Scientist: How can an antibody cover exposed aromatic rings while also satisfying the charged and polar groups around them? That is the problem at this site on a thioredoxin family protein from Lactiplantibacillus plantarum.

Target: MRQRLSKKTPAVLLFYQLGCRDCRQIAPQVLRSEFKNYFSQTLQIVNINTQKAENRRYLTQFKVTQTPTLIRYDHGQVTRYQGTNLTKIKHLLTEN

Starting Fv: VH: QITLKESGPTLVKPTQTLTLTCTVSGFSLTSNNVHWIRQPPGKALEWLGVIVYDGKKLYNAAFMSRLTITKDNSKNQVVLTMNNMDPVDTATYYCARQLEKGIALAYWGQGTLVTVSS VL: DIQMTQSPSSLSASVGDRVTITCKASQDIFDYLAWYQQKPGKAPKLLIYDASKRATGVPDRFSGSGYGTDFTFTISSLQPEDIATYFCQQYNPSPFTFGQGTKLEIK

Here is the predicted structure of the unmutated complex.
Amino acid sequence: MRQRLSKKTPAVLLFYQLGCRDCRQIAPQVLRSEFKNYFSQTLQIVNINTQKAENRRYLTQFKVTQTPTLIRYDHGQVTRYQGTNLTKIKHLLTEN
Amino acid sequence: QITLKESGPTLVKPTQTLTLTCTVSGFSLTSNNVHWIRQPPGKALEWLGVIVYDGKKLYNAAFMSRLTITKDNSKNQVVLTMNNMDPVDTATYYCARQLEKGIALAYWGQGTLVTVSS
Amino acid sequence: DIQMTQSPSSLSASVGDRVTITCKASQDIFDYLAWYQQKPGKAPKLLIYDASKRATGVPDRFSGSGYGTDFTFTISSLQPEDIATYFCQQYNPSPFTFGQGTKLEIK
């Protein structure tokens, strides 16, 4: 059995775009979670600007049609959320 | 066993520079953050700053102009330097480490009292 | 900077009493709050983190609750060894400010 040393740290993909009202609404919670996660070396948050050409492959791959969209990878489990509910967003951005 | 120990002068004259060393054991400075906190006699704790595992530093703005935190990862040492000491800077100085995968300060040194007087 | 205001500044209680201490943050800090115990001449000891989680080895008579700006620390049944100063600390965001402390004495 491959030792869990090769297991990836949990991660969340955050799809956003500039000028998005809903993205601005959740930004304070995202920034606070990024700060906490940086300081504690936990869950990685990867910000993906949907307006950049290099990111188009991810929109297709993950079937993202709206922003903000969060996709969490956690020990083989995938959780998807599109919306602005701050309680759900904080939960998705927090290591359990 | 995780330990932190503060060392340095216990008496400093006004205007002089204070240098304190936090010597750590049982963990790596390349994967943990170390904070400096002080407590004036009979008063609240004051957070001074932190040096992050990646070498970035955050300082309390109130002390930022005269405070420097550095580290030597191979020597297990974190160094606090505070310029232009004043009698109001008399305090017990602590270094502390965060929880494993948390921000709260789980491991504290014993503290060292620094008195600033002429 | 986020100010942390503790209440009361001191209190006296009997062994076996339920003791409650509060902290109020000047801004929303979510659940990014810790409670510490400090005995005279000693370094602080972490009791509660993330508002409600007990640190390893901390007796279950110590508990915390709250979210946002209002936080409560409780000792369910006061013991003689609980004489100390208790204080909160917020860590969202820096500077990581502390409450002024609550001195607890036994009657």
């Amino acid at each position: 059995m491959r030792q869990r040393l090769s297991k990836k740290t949990p991660a969340v993909l955050l799809f956003y775009q500039l000028g998005c009202r809903d993205c601005r609404q959740i930004a304070p919670q995202v920034l606070r979670s990024e700060f906490k996660n940086y300081f504690s070396q936990t869950l990685q948050i990867v910000n993906i600007n949907t307006q950049k050409a290099e990111n188009r492959r991810y929109l297709t791959q993950f079937k993202v049609t709206q922003t903000p969209t969060l996709i969490r990878y956690d020990h083989g489990q995938v959780t998807r959320y599109q919306g602005t509910n701050l309680t759900k967003i904080k939960h998705l951005l927090t290591e359990n | 066993q995780i330990t932190l120990k503060e060392s340095g002068p216990t008496l400093v004259k006004p205007t002089q520079t204070l240098t304190l060393t936090c010597t750590v054991s049982g963990f790596s400075l390349t994967s943990n953050n170390v904070h400096w906190i002080r407590q004036p006699p009979g008063k609240a704790l004051e957070w001074l700053g932190v040096i992050v595992y990646d070498g970035k530093k955050l300082y309390n703005a109130a002390f930022m102009s005269r405070l420097t935190i550095t580290k030597d990862n191979s020597k297990n040492q974190v160094v606090l330097t505070m310029n232009n000491m004043d009698p109001v800077d008399t305090a017990t100085y602590y270094c502390a480490r965060q929880l494993e995968k948390g921000i709260a300060l789980a491991y504290w040194g014993q503290g060292t009292l620094v008195t600033v007087s002429s | 900077d986020i100010q942390m205001t503790q209440s009361p500044s001191s209190l006296s209680a009997s062994v076996g009493d339920r003791v409650t201490i509060t902290c109020k943050a000047s801004q929303d800090i979510f659940d990014y709050l810790a409670w510490y115990q400090q005995k005279p001449g000693k370094a602080p000891k972490l009791l509660i983190y993330d508002a409600s989680k007990r640190a390893t080895g901390v007796p279950d008579r110590f508990s915390g609750s709250g979210y946002g700006t209002d936080f409560t620390f409780t000792i369910s049944s006061l013991q003689p060894e609980d004489i100390a100063t208790y204080f909160c600390q917020q860590y969202n965001p820096s500077p990581f400010t502390f409450g002024q402390g609550t001195k607890l004495e036994i009657k």

Colleague: Structures and outcomes here are both inferred from prediction, not measured. Numbering is sequential along each chain; antibody residues are marked VH or VL, and the others are the target's.

Scientist: What about VL Phe30 to Asp, VL Tyr32 to Asp and VL Asn92 to Gln?

Colleague: This variant is predicted to bind more tightly and becomes the parent sequence. The rings lay against target Gln29, Arg32, Lys90 and Lys36; now VL Asp30 forms a salt bridge with Lys90, and VL Asp32 with Lys36. VL Gln92 loses the hydrogen bonds to Arg32. Charge pairing may outweigh that loss, though no edit is isolated.

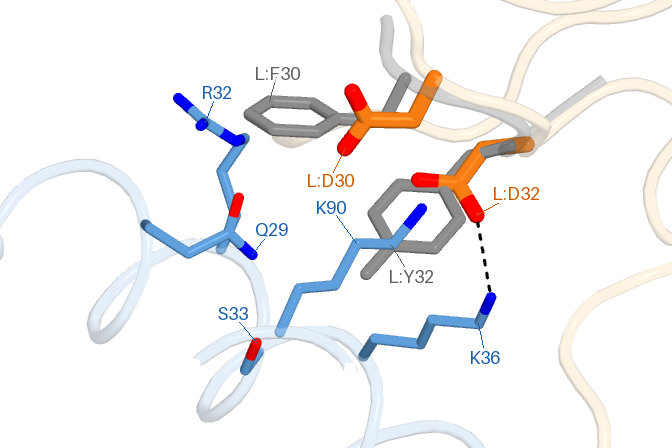
VL Phe30 to Asp and VL Tyr32 to Asp, with old side chains gray, new ones orange, and target residues, including Lys36 and Lys90, blue. Here and below, any dashes link polar atoms that lie close in one sampled model; the text counts only contacts that most of the models share.

Scientist: And VH Lys56 to Val with VH Gly102 to Asp?

Colleague: They are expected to reduce affinity greatly. The original residues only skim Tyr38, Phe39 and Ser40, and the variant has no reliable placement to explain the loss.

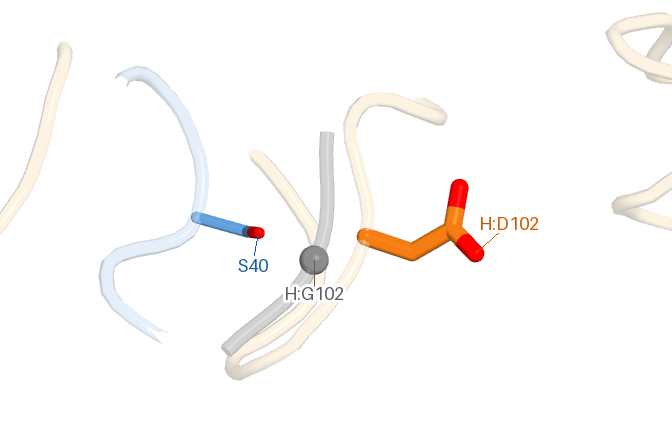
VH Gly102 to Asp beside target Ser40.

Scientist: VL Pro93 to Gly?

Colleague: Predicted affinity is about the same, so proline stays. Removing its ring loosens contact with Phe35, and VL Phe96 leaves Phe39. Perhaps in compensation, VH Leu58 reaches Phe35 and VH Gly102 gains a backbone hydrogen bond with Ser40.

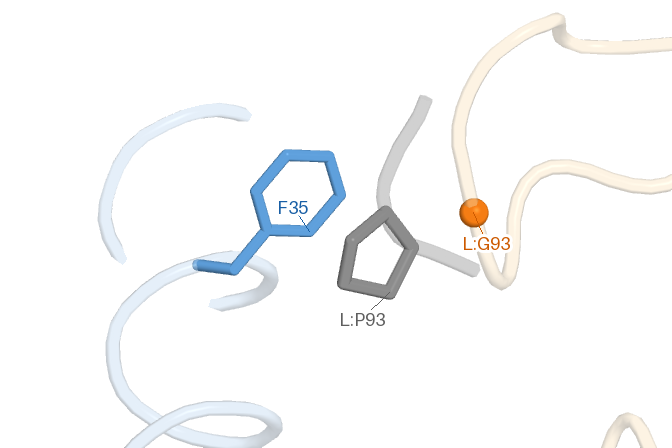
VL Pro93 to Gly beside target Phe35.

Scientist: How about VH Ser31 to Tyr, VL Asp30 to Arg and VL Phe96 to Ile?

Colleague: That variant is predicted to bind far more weakly, with its placement uncertain. Arginine might repel Lys90, the aspartate's partner. The other edits could disturb VH Ser31's backbone hydrogen bond to Gln41 and VL Phe96's packing against Phe35 and Phe39.

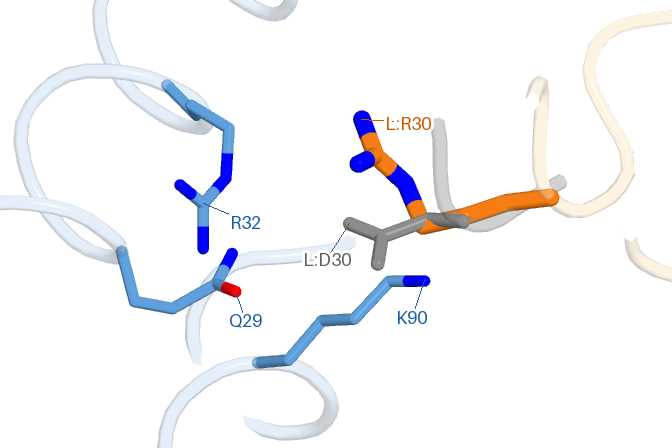
VL Asp30 to Arg near target Gln29, Arg32 and Lys90.

Scientist: VH Gly102 to Ser with VL Asp32 to Asn?

Colleague: The pair is expected to enhance affinity and joins the parent sequence. VL Asn32 exchanges the Lys36 salt bridge for a hydrogen bond and packing, while VH Ser102 only grazes Ser40. VH Leu58 gains Phe35 and VL Gln92 gains Arg32, as VL Pro93 and VL Phe96 lose packing on Phe35 and Phe39 respectively. Either edit could be responsible.

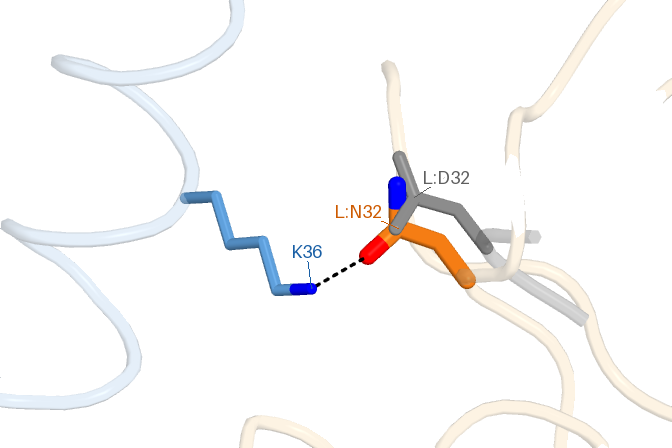
VL Asp32 to Asn beside target Lys36.

Scientist: What does VH Asp54 to Trp do?

Colleague: It is expected to reduce affinity sharply. This CDR-H2 aspartate packs against Tyr38 and hydrogen-bonds to it. No dependable complex emerges, but tryptophan probably sacrifices that bond and may be too bulky.

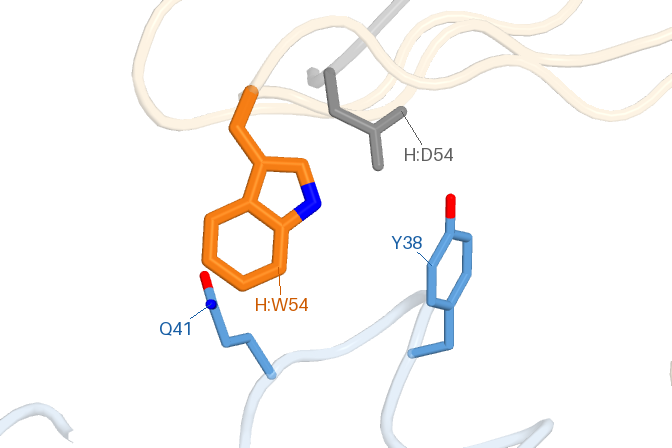
VH Asp54 to Trp near target Tyr38 and Gln41.

Scientist: VH Ser31 to Glu with VL Asp30 to Glu?

Colleague: Expected affinity barely moves, and neither is kept. VH Glu31 still bonds to Gln41 through its backbone, and the longer VL Glu30 still pairs with Lys90.

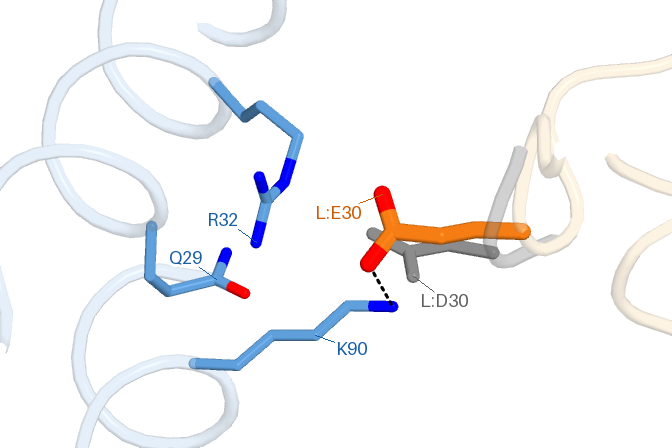
VL Asp30 to Glu near target Arg32 and Lys90.

Scientist: What about VH Ser31 to Gln, VH Ile103 to Gln and VL Asp50 to Phe?

Colleague: Much weaker binding is predicted, without a trustworthy structure. VH Ile103 covers Phe39 and Ser40, and a polar amide may suit that ring poorly. VH Ser31 uses its backbone and VL Asp50 has no stable contact, but their edits could also contribute.

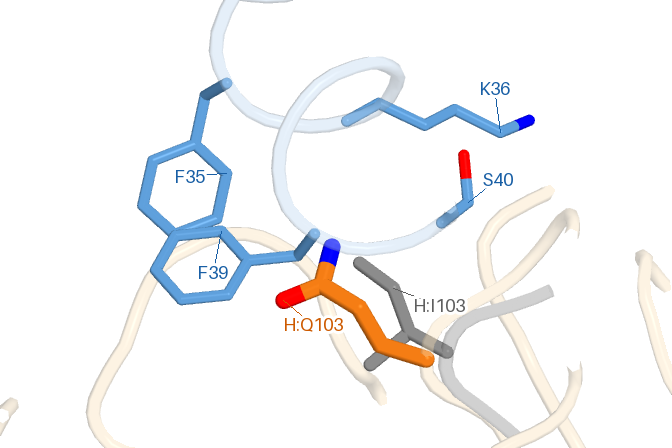
VH Ile103 to Gln, overlaid on the parent's pose, near target Phe39 and Ser40.

Scientist: VL Asn32 to Asp, VL Pro93 to Asp and VL Ser94 to Trp?

Colleague: Together they are expected to reduce affinity greatly, leaving the geometry unresolved. VL Asp32 has paired with Lys36 before, so suspicion falls more on adding charge and bulk where CDR-L3 brushes Phe35.

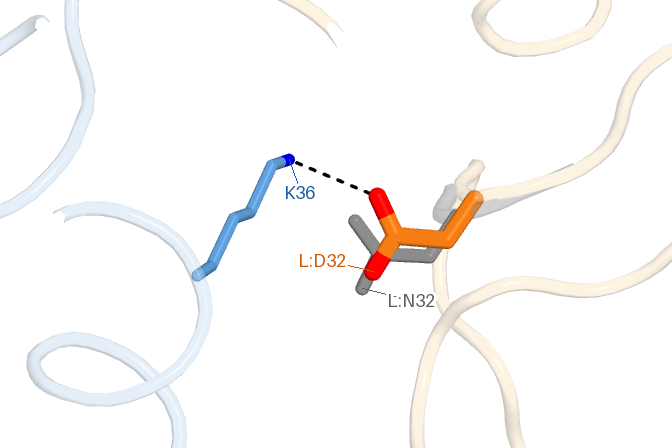
VL Asn32 to Asp beside target Lys36.

Scientist: And VH Lys101 to Glu with VH Ser102 to Ile?

Colleague: This variant is predicted to bind far more weakly and cannot be placed reliably. The lysine lies against Thr42 and pairs with Glu95, which glutamate would probably repel. Isoleucine might also crowd Ser40.

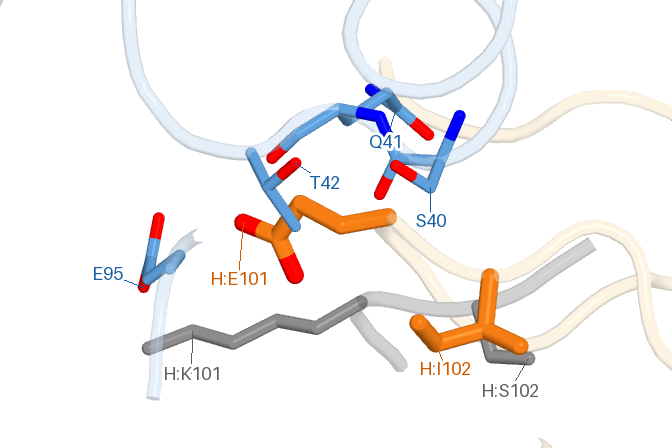
VH Lys101 to Glu and VH Ser102 to Ile, overlaid on the parent's pose, near target Ser40, Thr42 and Glu95.

Scientist: VH Val52 to Phe, VL Gln92 to Asp and VL Pro93 to Gly?

Colleague: Predicted affinity holds roughly level, so the parent sequence stays. VH Phe52 covers Tyr38 and Phe39 as valine does. VL Asp92 swaps a hydrogen bond to Arg32's backbone for a salt bridge with its side chain, and VL Gly93 drifts off Phe35. Nearby packing gains on Tyr38 and Phe39 bring no evident net benefit.

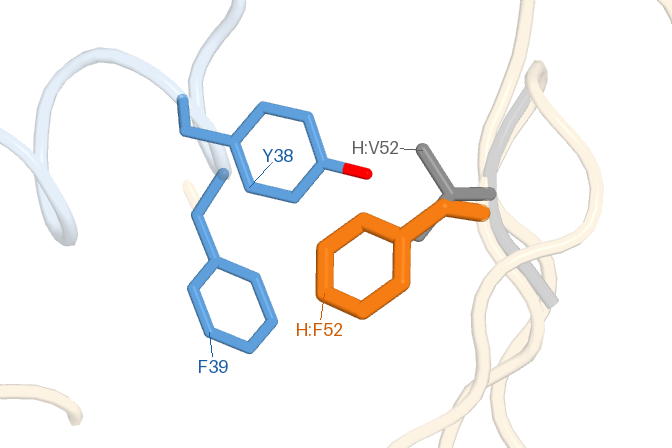
VH Val52 to Phe beside target Tyr38 and Phe39.

Scientist: How about VH Lys101 to Gly with VH Ser102 to Gln?

Colleague: Weaker binding is predicted. Glycine gives up the Glu95 salt bridge and Thr42 packing, while glutamine merely brushes Phe39 and Ser40. Lys36 switches partners from VL Asp31 to VL Asp50. The missing lysine is a plausible cause.

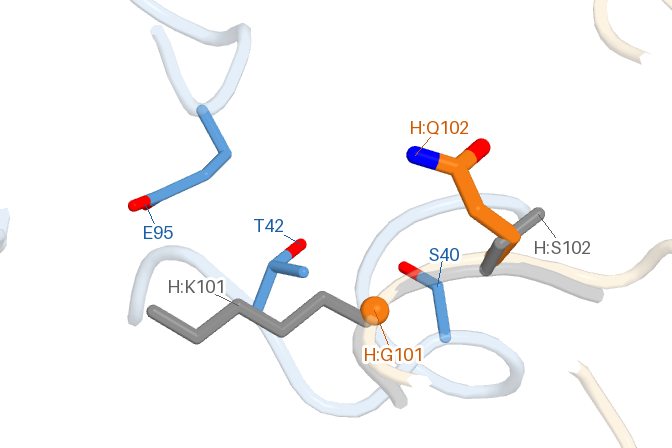
VH Lys101 to Gly and VH Ser102 to Gln near target Ser40, Thr42 and Glu95.

Scientist: What if VH Lys101 to Gly comes with VL Asn32 to Asp and VL Gln92 to Asp?

Colleague: That too is expected to reduce affinity. The aspartates form salt bridges with Lys36 and Arg32, but the one to Glu95 is again missing. Extra pairs elsewhere apparently do not replace it.

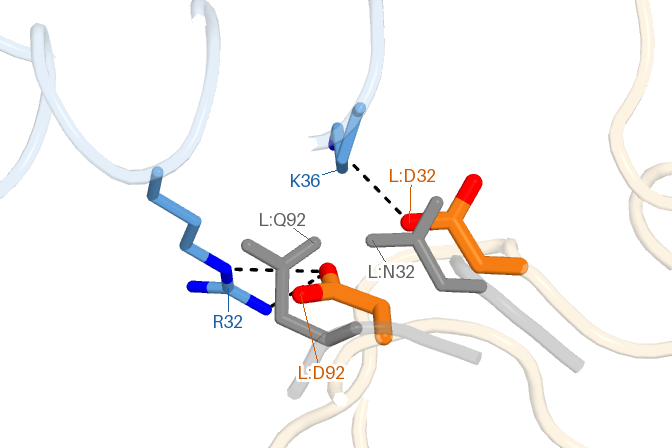
VL Gln92 to Asp and VL Asn32 to Asp near target Arg32 and Lys36.

Scientist: VH Gln98 to Val, VH Ser102 to Asp and VL Asp50 to Asn?

Colleague: A large loss of affinity is expected, with no credible bound arrangement. Valine's side chain cannot reproduce glutamine's hydrogen bond to the Phe39 backbone. However, both variants placing VH Asp102 near Ser40 fare badly, so the cause remains ambiguous.

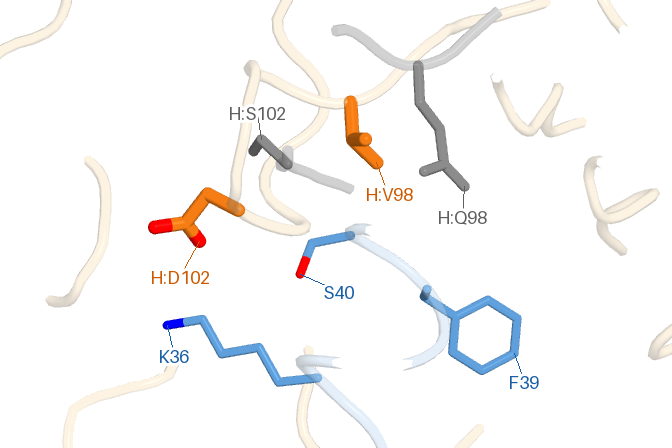
VH Gln98 to Val and VH Ser102 to Asp near target Phe39 and Ser40.

Scientist: And VL Pro93 to Gly alone, in the current parent sequence?

Colleague: Here it is predicted to bind more tightly, and is carried forward. Both residues only graze Phe35, while VL Asp30 and VL Gln92 lose packing against Lys90 and Arg32, so contacts do not explain the gain. Its earlier neutrality suggests that the surrounding sequence matters.

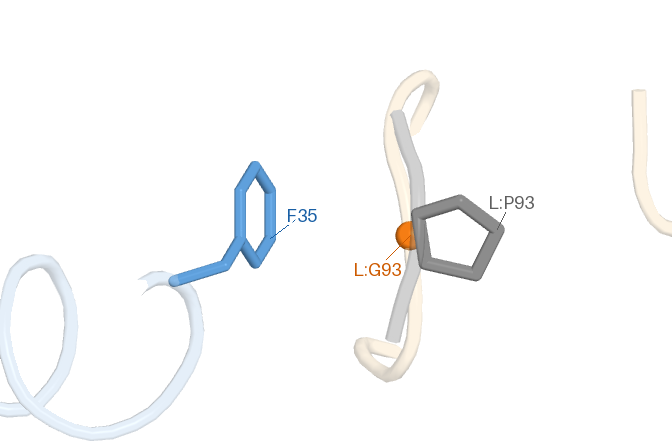
VL Pro93 to Gly near target Phe35.

Scientist: VH Val50 to Leu, VH Tyr53 to Ser and VL Ser94 to His?

Colleague: Predicted binding is essentially unchanged, and none is kept. Leucine still covers Phe39, serine replaces packing on Gln41 with a hydrogen bond, and histidine remains at the edge of Phe35. VH Asp54 loses its Tyr38 packing.

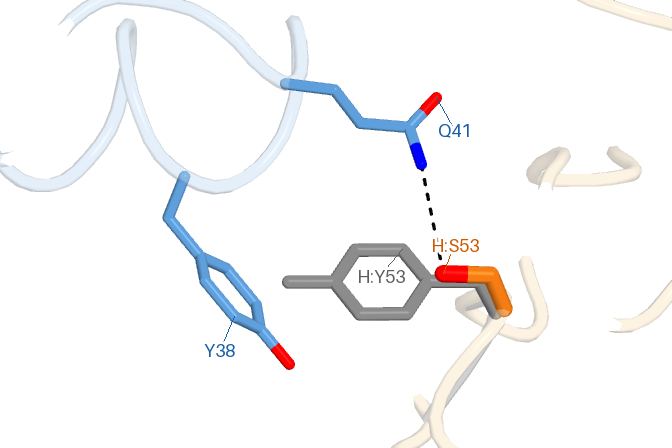
VH Tyr53 to Ser near target Tyr38 and Gln41.

Scientist: What about VL Ser94 to Gln?

Colleague: It is expected to reduce affinity. Glutamine rests against Phe35, which serine hardly reaches, but VH Leu58 loses that ring. An amide may be a poor substitute for leucine's nonpolar contact.

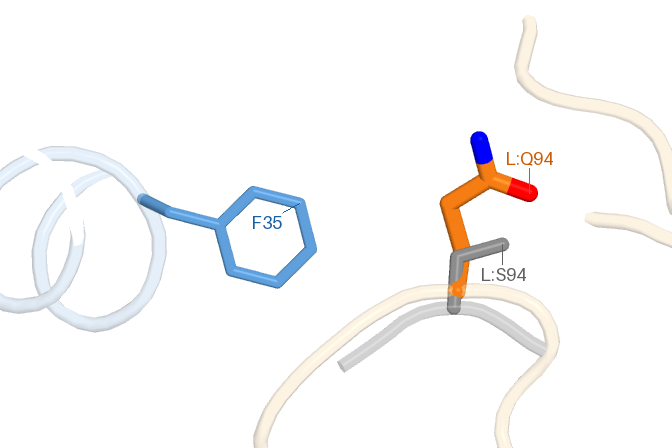
VL Ser94 to Gln beside target Phe35.

Scientist: Which design comes out best?

Colleague: The one carrying VH Ser102 with VL Asp30, VL Asn32, VL Gln92 and VL Gly93. It is predicted to bind far more tightly than the start, with moderate confidence in its interface.

Its sequence: VH: QITLKESGPTLVKPTQTLTLTCTVSGFSLTSNNVHWIRQPPGKALEWLGVIVYDGKKLYNAAFMSRLTITKDNSKNQVVLTMNNMDPVDTATYYCARQLEKSIALAYWGQGTLVTVSS VL: DIQMTQSPSSLSASVGDRVTITCKASQDIDDNLAWYQQKPGKAPKLLIYDASKRATGVPDRFSGSGYGTDFTFTISSLQPEDIATYFCQQYQGSPFTFGQGTKLEIK

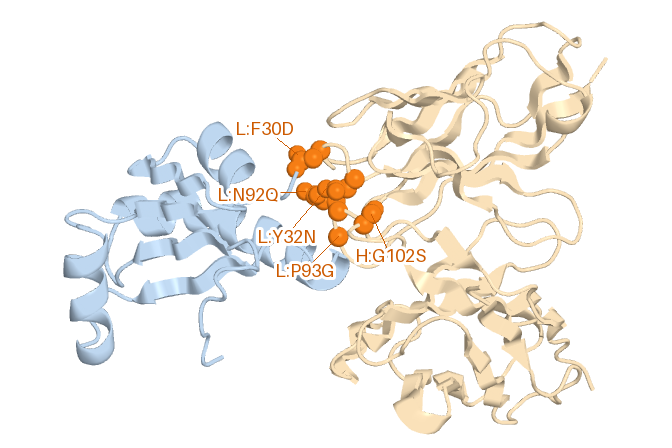
The final complex, with the target pale blue, the binder pale orange and side chains that differ from the start as orange spheres.

Scientist: So what does this target want from a binder?

Colleague: The predictions favor nonpolar cover for Phe35, Tyr38 and Phe39, supplied by VH Val50, VH Val52, VH Leu58, VH Ile103 and VL Phe96. Polar partners surround it: VH Asp54 for Tyr38, VH Asn33 and VH Gln98 for the Phe39 backbone, and VL Asn32 for Lys36. Charges match locally, with an acid at VL position 30 for Lys90, VL Asp31 for Lys36 and VH Lys101 for Glu95. In this setting, glycine is preferred at VL position 93.

Single edits argue against tryptophan at VH position 54 and glutamine at VL position 94. Combined edits, less decisively, warn against reversing those charges, removing VH Lys101, making VH Ile103 polar or placing aspartate at VH position 102.